# Reading a nanobody interface, one mutation at a time

The surface this binder covers is mostly strand: V15, V16, A17, S18, A19, E20, R32, D34, V57 and G58. Loop residues A39 and P40 and helix residues P53, E54 and E55 border it. The patch is therefore largely small and nonpolar, with acids (E20, D34, E54, E55) set around it. It belongs to a tRNA-binding domain-containing protein from Myxococcota.

Target sequence: MPFDDFARLDLRIGVVASAERVKKKDRLLDLRVDTGDGAPRRIISGIAASYAPEELVGKRVVVLCNLPPRDFGKGLVSEGMLLTAEVDGRVRTITVEDAAPGTPVL

The binder is a nanobody of 115 residues, numbered sequentially along the chain.

Starting binder sequence: QVQLQESGGGLVQAGGSLRLSCAASGSSISRYHTTWYRQAPGKQREWVATMLTDGSTYYASSVEGRFTLSRDNAKNTVYLQMNSLKPEDTAVYYCNLKRRRTSYWGQGTQVTVSS

Structure prediction before any mutation:
């Protein structure tokens, strides 16, 4: 992959303002994430097996902001992608503590 | 061990104002992220606004500029000031406290905005 492809990714630190379980989709959480560019983004993410919603509110996370919206069904439209690492089959968030929402990830 | 009581709901004409209160007992409210949700009959519960423990506030786009969160630690209470109310703001409003592995809910307070 050329570096220019990587440089086009809009990766930012976000702050989780809200997190809820998705009805009838046990693996999904419905997040509102402040990425520093207005009202928080809706982010749908498959991390429910690893995190309860209450653990995520206030957490810094890494969001890829320039993906096309993705519909997870029934109007569950995600406005970006939460970046994670997989450790021993478990999904973990990536964070930089104390970073302001909207801080670029390079 | 934390108990929440919402209050301040009622009937108001469009354009009016209400202030909702979320009063906590059993622990300091400032230790928790405080979130307001609302649910109208037959609709899914909707996120409204959040105050993080550090005092940062976030609002849904539908209420930004009209609703304001504040906290009074001496009264152990978070307030939602709702101005310029619209009929579409009609709902039961719920207060939720979250920290780590804990989540507490109030019973809800009805807000009705007549046209």
């Amino acid at each position: 992959m050329p570096f220019d492809d990587f440089a086009r990714l809009d990766l930012r630190i976000g702050v989780v303002a809200s997190a809820e379980r998705v009805k009838k989709k046990d693996r999904l959480l419905d997040l509102r994430v402040d990425t520093g560019d207005g009202a928080p983004r809706r982010i749908i993410s498959g991390i429910a097996a690893s995190y309860a919603p209450e653990e995520l509110v206030g957490k810094r996370v890494v969001v890829l902001c320039n993906l096309p919206p993705r519909d997870f069904g029934k109007g569950l439209v995600s406005e970006g992608m939460l970046l994670t690492a997989e450790v021993d089959g478990r999904v973990r968030t990536i964070t930089v503590e104390d970073a302001a929402p909207g801080t670029p990830v390079l | 061990q934390v108990q929440l009581q919402e209050s301040g709901g009622g009937l108001v004409q469009a354009g009016g104002s209400l202030r909702l209160s979320c009063a906590a007992s059993g622990s300091s409210i400032s230790r928790y992220h405080t979130t307001w949700y609302r649910q109208a009959p037959g609709k899914q519960r909707e996120w409204v606004a959040t105050m993080l423990t550090d005092g940062s506030t976030y609002y849904a786009s539908s209420v930004e500029g009209r609703f304001t969160l504040s906290r009074d630690n001496a009264k152990n209470t978070v307030y939602l000031q709702m101005n310029s109310l619209k009929p579409e703001d009609t709902a039961v409003y719920y207060c939720n406290l979250k920290r780590r592995r804990t989540s507490y809910w109030g019973q809800g307070t009805q807000v009705t905005v007549s046209s």

Every structure here is a computer prediction, and every verdict on binding is inferred from such predictions; nothing was measured.

In the starting model, binder residues H33 (CDR1), T50, L52 and Y58 (CDR2) and W47 (framework) cover the nonpolar strands. Framework residues Y37 and R45 reach E20, and CDR3 residues K98, R100 and S103 face P53, E54 and E55. Each mutant below is compared with the running best, which is at first this starting design.

## 1. T50→V

Q: Should T50→V be avoided?

A: Yes, predicted binding drops, and the starting design remains the running best. T50 sits in CDR2, where its side chain hydrogen-bonds to the backbone of target residue A17 and rests against that residue. The model gives no dependable placement for V50, so its new contacts cannot be read. Valine is close to threonine in size but has no hydroxyl, so the lost hydrogen bond is the likely reason.

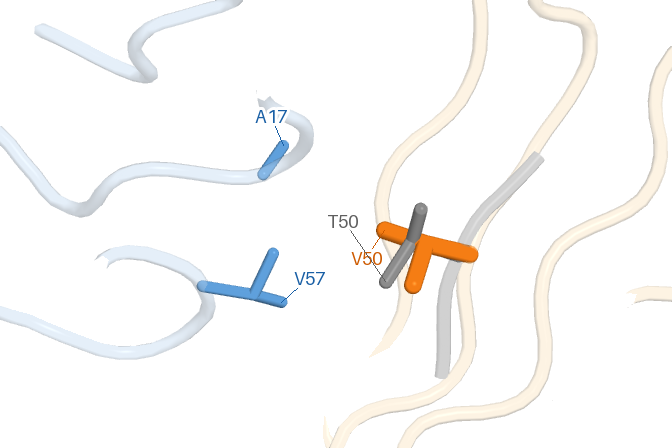
Close-up of T50→V near target residues A17 and V57, with the old side chain in gray, the new one in orange and the target's residues in blue. Here and below, any dashes link polar atoms that lie close in one sampled model; the text goes by what most predictions agree on, which may be fewer bonds.

## 2. H33→Y

Q: True or false: H33→Y strengthens predicted binding to the target.

A: False; binding is predicted to get weaker, and the mutation is not kept. H33, in CDR1, uses its side chain to hydrogen-bond to the backbone of target residue V57, and it also lies against V57. Where Y33 would settle is unclear in the model. Tyrosine can hydrogen-bond too, so its greater bulk is the more plausible problem, though this is an inference.

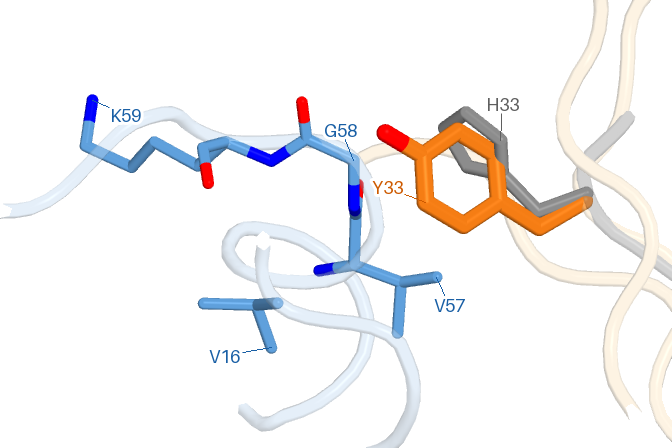
Close-up of H33→Y, laid onto the earlier design's pose, with target residues V16, V57, G58 and K59.

## 3. R101→S

Q: Could you kindly advise me whether R101→S weakens or strengthens the predicted grip of this binder on the target?

A: Neither, the predicted grip is essentially unchanged, and the running best stays as it was. R101 is in CDR3 and only grazes target residue E54; S101 does the same. Arginine's positive charge seems to earn little here, even beside an acid. Elsewhere, Y37 loses its hydrogen bond to S18 and W47 its contact with A17, yet the overall prediction does not move.

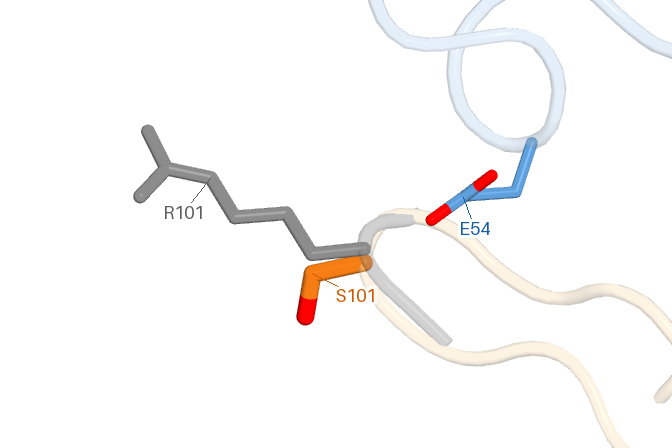
Close-up of R101→S near target residue E54.

## 4. S56→T

Q: Judge the S56→T variant: does predicted binding to the target drop?

A: No, it climbs, and T56 is carried forward. Residue 56 is in CDR2 and has no steady contact with the target before or after, so the gain is not explained at the mutated position itself. The changes lie elsewhere in the binder: Y58 now touches V15 and hydrogen-bonds to D34, and R101 comes up against E55, while Y37 gives up its hydrogen bond to S18. Threonine's extra methyl group may shift the loop slightly, but that is only a guess.

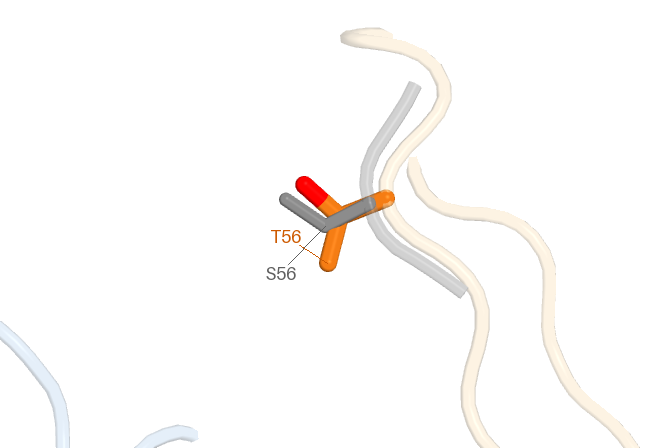
Close-up of S56→T, where no target residue is close enough to be drawn.

## 5. D54→S with K98→H

Q: With respect to the target, is the D54→S, K98→H variant of the binder predicted to bind more tightly than the running best?

A: No; predicted binding is far weaker, and neither mutation is kept. D54, in CDR2, has no steady target contact, whereas K98, in CDR3, lies against P53 and E54. The model places neither S54 nor H98 with any certainty. Histidine is mostly uncharged at neutral pH, so losing lysine's positive charge near E54 may contribute. Because the two mutations came together, the drop cannot be assigned to either.

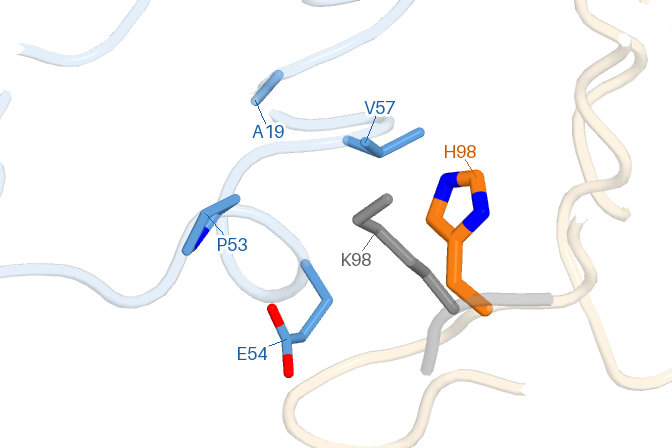
Close-up of K98→H with target residues A19, P53, E54 and V57.

## 6. Y58→W

Q: Should Y58→W be avoided?

A: Yes, predicted binding drops sharply, and Y58 stays. In the running best this CDR2 tyrosine touches target residues V15, A17, D34 and P40 and hydrogen-bonds to D34. No trustworthy position emerges for W58. Tryptophan keeps the aromatic character but is larger, so the likely inference is that the space among these residues suits tyrosine's size better.

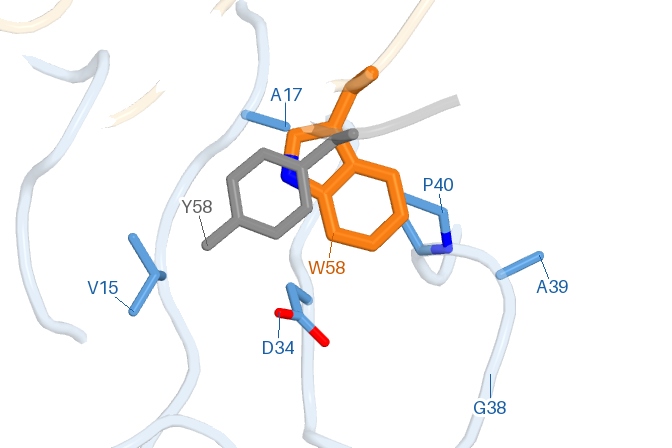
Close-up of Y58→W with target residues V15, A17, D34, G38, A39 and P40.

## 7. Y58→L with R101→A

Q: True or false: Y58→L together with R101→A strengthens predicted binding to the target.

A: False; binding is predicted to become far weaker, and both mutations are dropped. Y58 has the contacts just described, and R101 now lies against target residue E55 and forms a salt bridge with it. The model is unsure where L58 and A101 would go. Leucine cannot hydrogen-bond to D34 and alanine has no charge to offer E55, so either loss could matter. The pair does not show which one does.

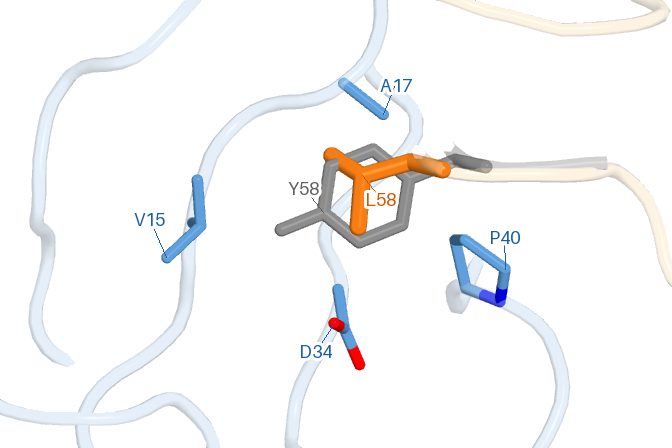
Close-up of Y58→L with target residues V15, A17, D34 and P40.

## 8. Y58→H with R101→K

Q: Could you kindly advise me whether Y58→H with R101→K weakens or strengthens the predicted grip of this binder on the target?

A: It weakens it, by a large margin, so the running best is unchanged. The starting contacts are the same as in the previous mutant, and again neither new side chain has a reliable position. Lysine keeps the positive charge that faces E55, which makes histidine the more likely culprit: it is smaller and more polar than tyrosine, beside the nonpolar V15, A17 and P40. With two mutations at once, this remains a suspicion.

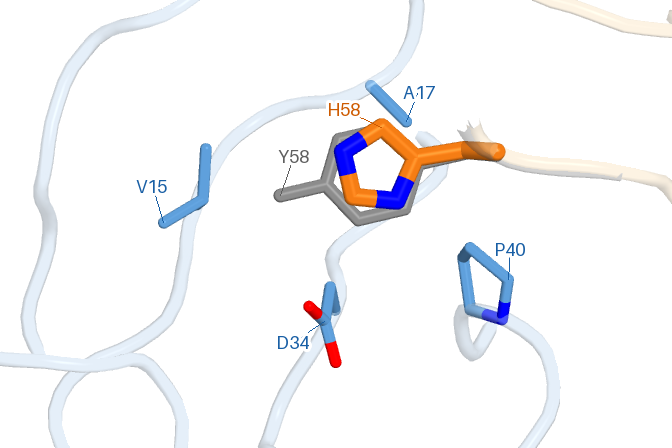
Close-up of Y58→H, laid onto the earlier design's pose, with target residues V15, A17, D34 and P40.

## 9. R100→K with R101→S

Q: Judge the R100→K, R101→S variant: does predicted binding to the target drop?

A: No, it climbs, and both mutations are carried forward. R100, in CDR3, is joined to target residue E55 by a backbone-to-backbone hydrogen bond, and K100 keeps it, as can happen when the side chain is not involved. S101 gives up the salt bridge with E55 and merely skims E54. The listed contacts thus show a loss and no gain, so they do not explain the improvement, and the two mutations cannot be credited separately.

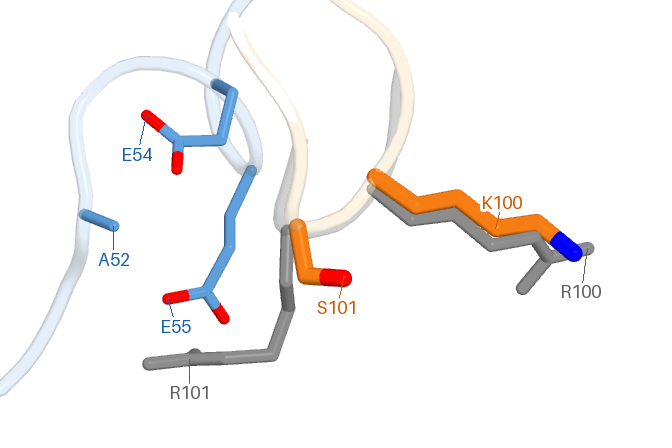
Close-up of R100→K and R101→S with target residues A52, E54 and E55.

## 10. T35→L

Q: With respect to the target, is the T35→L variant of the binder predicted to bind more tightly than the running best?

A: Yes, tighter binding is predicted, and L35 is carried forward. T35, in CDR1, makes only marginal contact with target residues A17 and S18. L35 lies firmly against S18 and V57. A larger, nonpolar side chain next to V57 is a reasonable explanation, since it can bury more nonpolar surface.

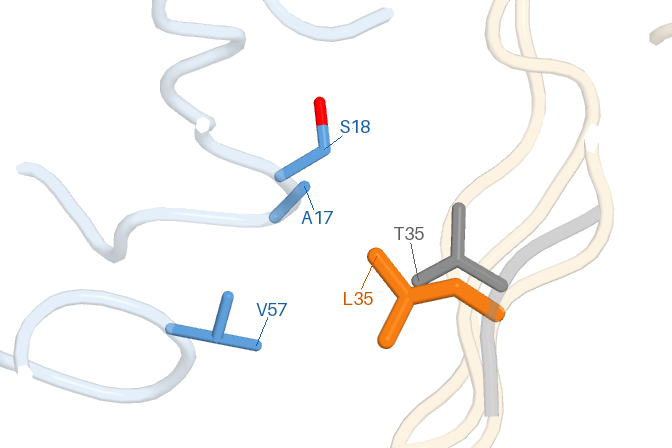
Close-up of T35→L with target residues A17, S18 and V57.

## 11. H33→F with S101→A

Q: Should H33→F combined with S101→A be avoided?

A: Yes, predicted binding drops sharply, and neither mutation is kept. H33 still hydrogen-bonds to the backbone of V57 and lies against it, while S101 only brushes E54. The model commits to no position for F33 or A101. Phenylalanine is bulkier than histidine, as tyrosine was in mutant 2, and it cannot hydrogen-bond at all. That points to position 33, but the pairing leaves the matter open.

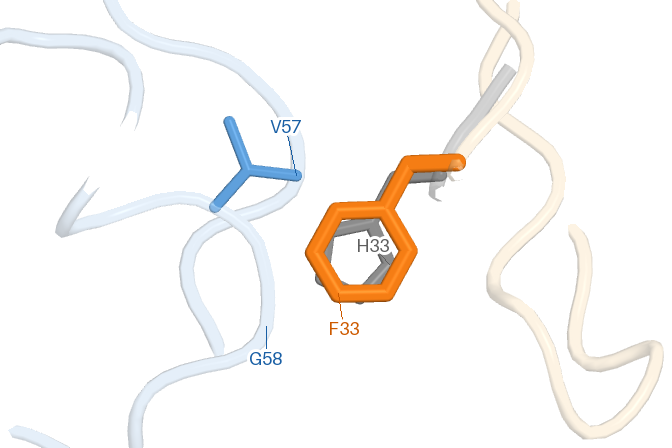
Close-up of H33→F with target residues V57 and G58.

## 12. L52→E

Q: True or false: L52→E strengthens predicted binding to the target.

A: False; binding is predicted to be far weaker, and L52 stays. This CDR2 leucine rests against target residue G58. E52 has no settled placement in the model. The probable reason is that glutamate brings a negative charge to a place where a nonpolar side chain had been sheltered.

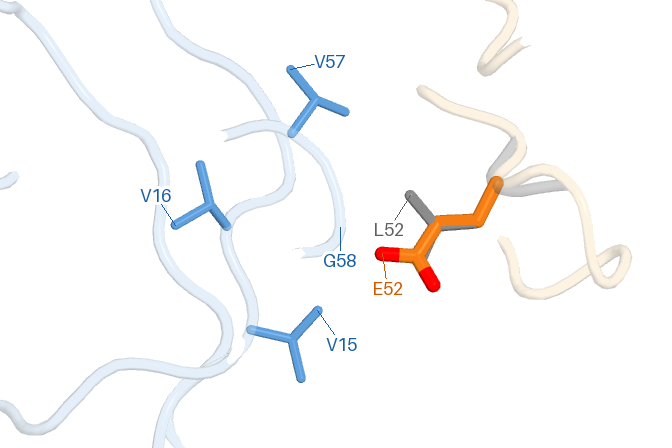
Close-up of L52→E, laid onto the earlier design's pose, with target residues V15, V16, V57 and G58.

## 13. R99→T

Q: Could you kindly advise me whether R99→T weakens or strengthens the predicted grip of this binder on the target?

A: Neither, the predicted grip is essentially unchanged, and R99 stays in the running best. R99, in CDR3, has only a fleeting contact with target residue E54, and T99 has the same. Swapping a long charged side chain for a short neutral one costs nothing visible, which suggests that the arginine was contributing little.

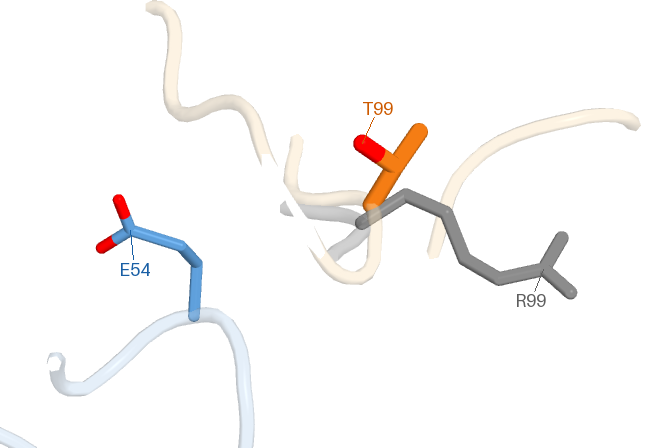
Close-up of R99→T near target residue E54.

## 14. Y58→L with S103→D

Q: Judge the Y58→L, S103→D variant: does predicted binding to the target drop?

A: No, it holds steady, and neither mutation is adopted. L58 keeps contact with A17 and D34 but loses V15, P40 and the hydrogen bond to D34. In CDR3, S103 lies against target residue E54; D103 does too, but it sets one negative charge near another. Meanwhile K100 gains a backbone-to-backbone hydrogen bond with E54. Gains and losses may cancel, though the pair cannot show how. Leucine at 58 is evidently not ruinous in every context, despite mutant 7.

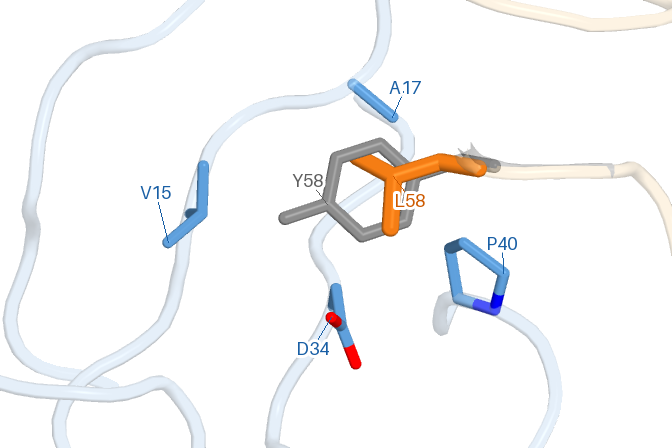
Close-up of Y58→L with target residues V15, A17, D34 and P40.

## 15. L52→Q with S103→D

Q: With respect to the target, is the L52→Q, S103→D variant of the binder predicted to bind more tightly than the running best?

A: No; predicted binding is far weaker, and the running best stands. L52 lies against G58 and S103 against E54, and the model fixes neither replacement in place. S103→D caused no net change alongside Y58→L, so suspicion falls more on L52→Q, which puts a polar side chain where a nonpolar one sat. That is an inference, not an isolated result.

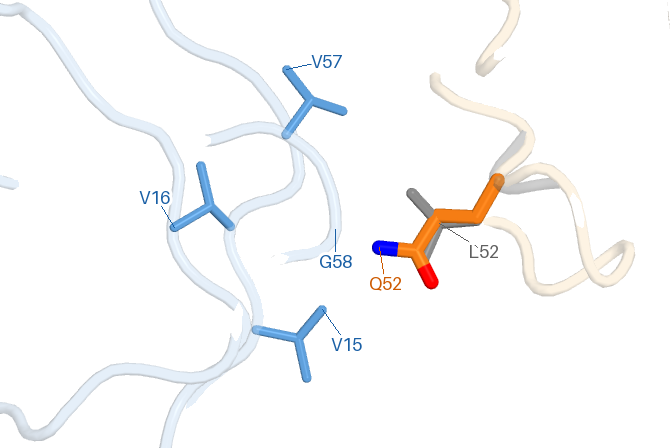
Close-up of L52→Q, laid onto the earlier design's pose, with target residues V15, V16, V57 and G58.

## 16. Y59→S

Q: Should Y59→S be avoided?

A: Not necessarily; it is predicted to be neutral, and Y59 is retained. Although Y59 is next to the crucial Y58 in CDR2, it only skirts target residues A39 and P40, and S59 does likewise. Losing an entire aromatic ring changes little, presumably because the ring was never pressed against the target.

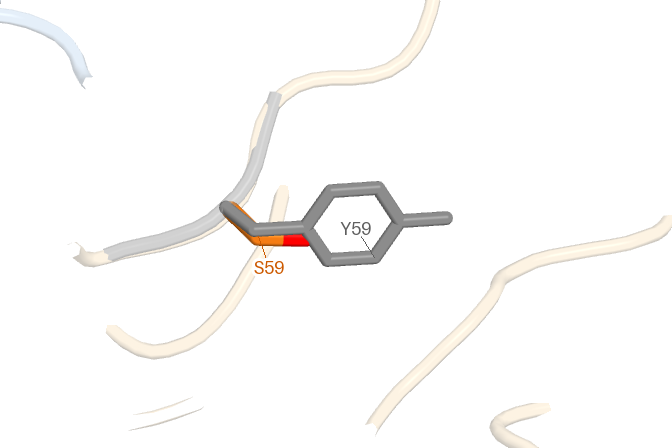
Close-up of Y59→S, where no target residue is close enough to be drawn.

## 17. Y58→R

Q: True or false: Y58→R strengthens predicted binding to the target.

A: False; binding is predicted to be far weaker, and Y58 stays. Arginine might look attractive beside the acid D34, but the model finds no convincing position for R58. A likely reason is that the neighbors V15, A17 and P40 are nonpolar and suit a charged side chain poorly.

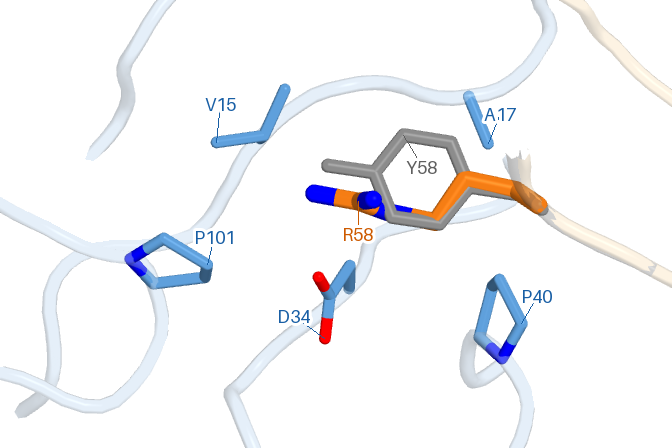
Close-up of Y58→R, laid onto the earlier design's pose, with target residues V15, A17, D34, P40 and P101.

## 18. S103→N

Q: Could you kindly advise me whether S103→N weakens or strengthens the predicted grip of this binder on the target?

A: It strengthens it, and N103 is carried forward. S103 only lies against target residue E54, whereas N103 keeps that contact and adds a hydrogen bond to E54. Asparagine is neutral and can hydrogen-bond to an acid without the like-charge clash of aspartate, which probably helps. Nearby, K98 gains contact with V57, and the backbone hydrogen bond of K100 moves from E55 to E54.

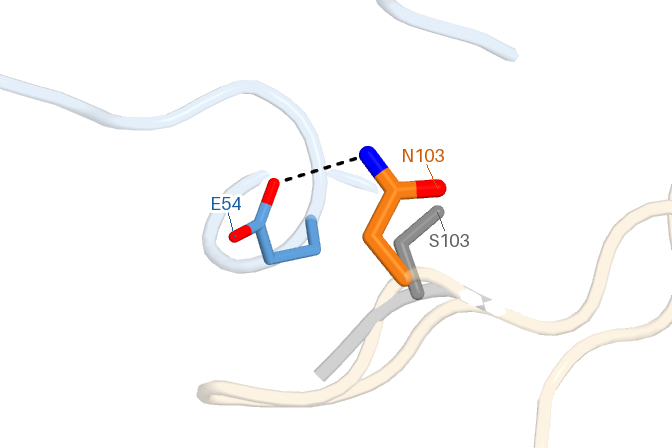
Close-up of S103→N near target residue E54.

## The final design

The overall best is the mutant 18 design, which carries T35→L, S56→T, R100→K, R101→S and S103→N. It is predicted to bind far better than the starting design, and its modelled interface is a confident one.

Final binder sequence: QVQLQESGGGLVQAGGSLRLSCAASGSSISRYHTLWYRQAPGKQREWVATMLTDGTTYYASSVEGRFTLSRDNAKNTVYLQMNSLKPEDTAVYYCNLKRKSTNYWGQGTQVTVSS

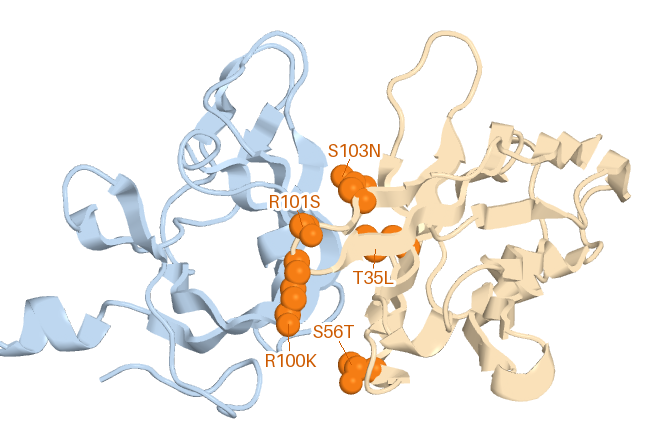
The whole final complex, with the target in pale blue, the binder in pale orange and the side chains that differ from the start as orange spheres.

## What this target wants from a binder

The predictions favor a nonpolar center with hydrogen bonds at chosen points. Position 58 is the most demanding: tyrosine touches V15, A17, D34 and P40 and hydrogen-bonds to D34. Tryptophan and arginine each cost a great deal alone. Histidine and leucine did so only alongside changes at 101, and leucine was neutral when paired with S103→D.

Position 52 favors a nonpolar leucine against G58. Glutamate is strongly disfavored, and glutamine probably is too, though it was tried only in a pair. Position 50 favors threonine, whose hydroxyl can reach the backbone of A17. Position 33 favors histidine over the bulkier tyrosine and, less certainly, phenylalanine. Position 35 rewards leucine's larger nonpolar surface.

Facing the acids, position 103 favors a neutral side chain that can hydrogen-bond to E54, and aspartate offered no gain there. Lysine at 98 forms a salt bridge with E20 in the final model and is probably worth keeping, although its only replacement came with D54→S. Positions 59, 99 and 101 barely touch the target in the final context and tolerate change, so they are poor places to look for large gains. Position 56 is a reminder that a residue without direct contact can still matter, for reasons the contacts do not fully reveal.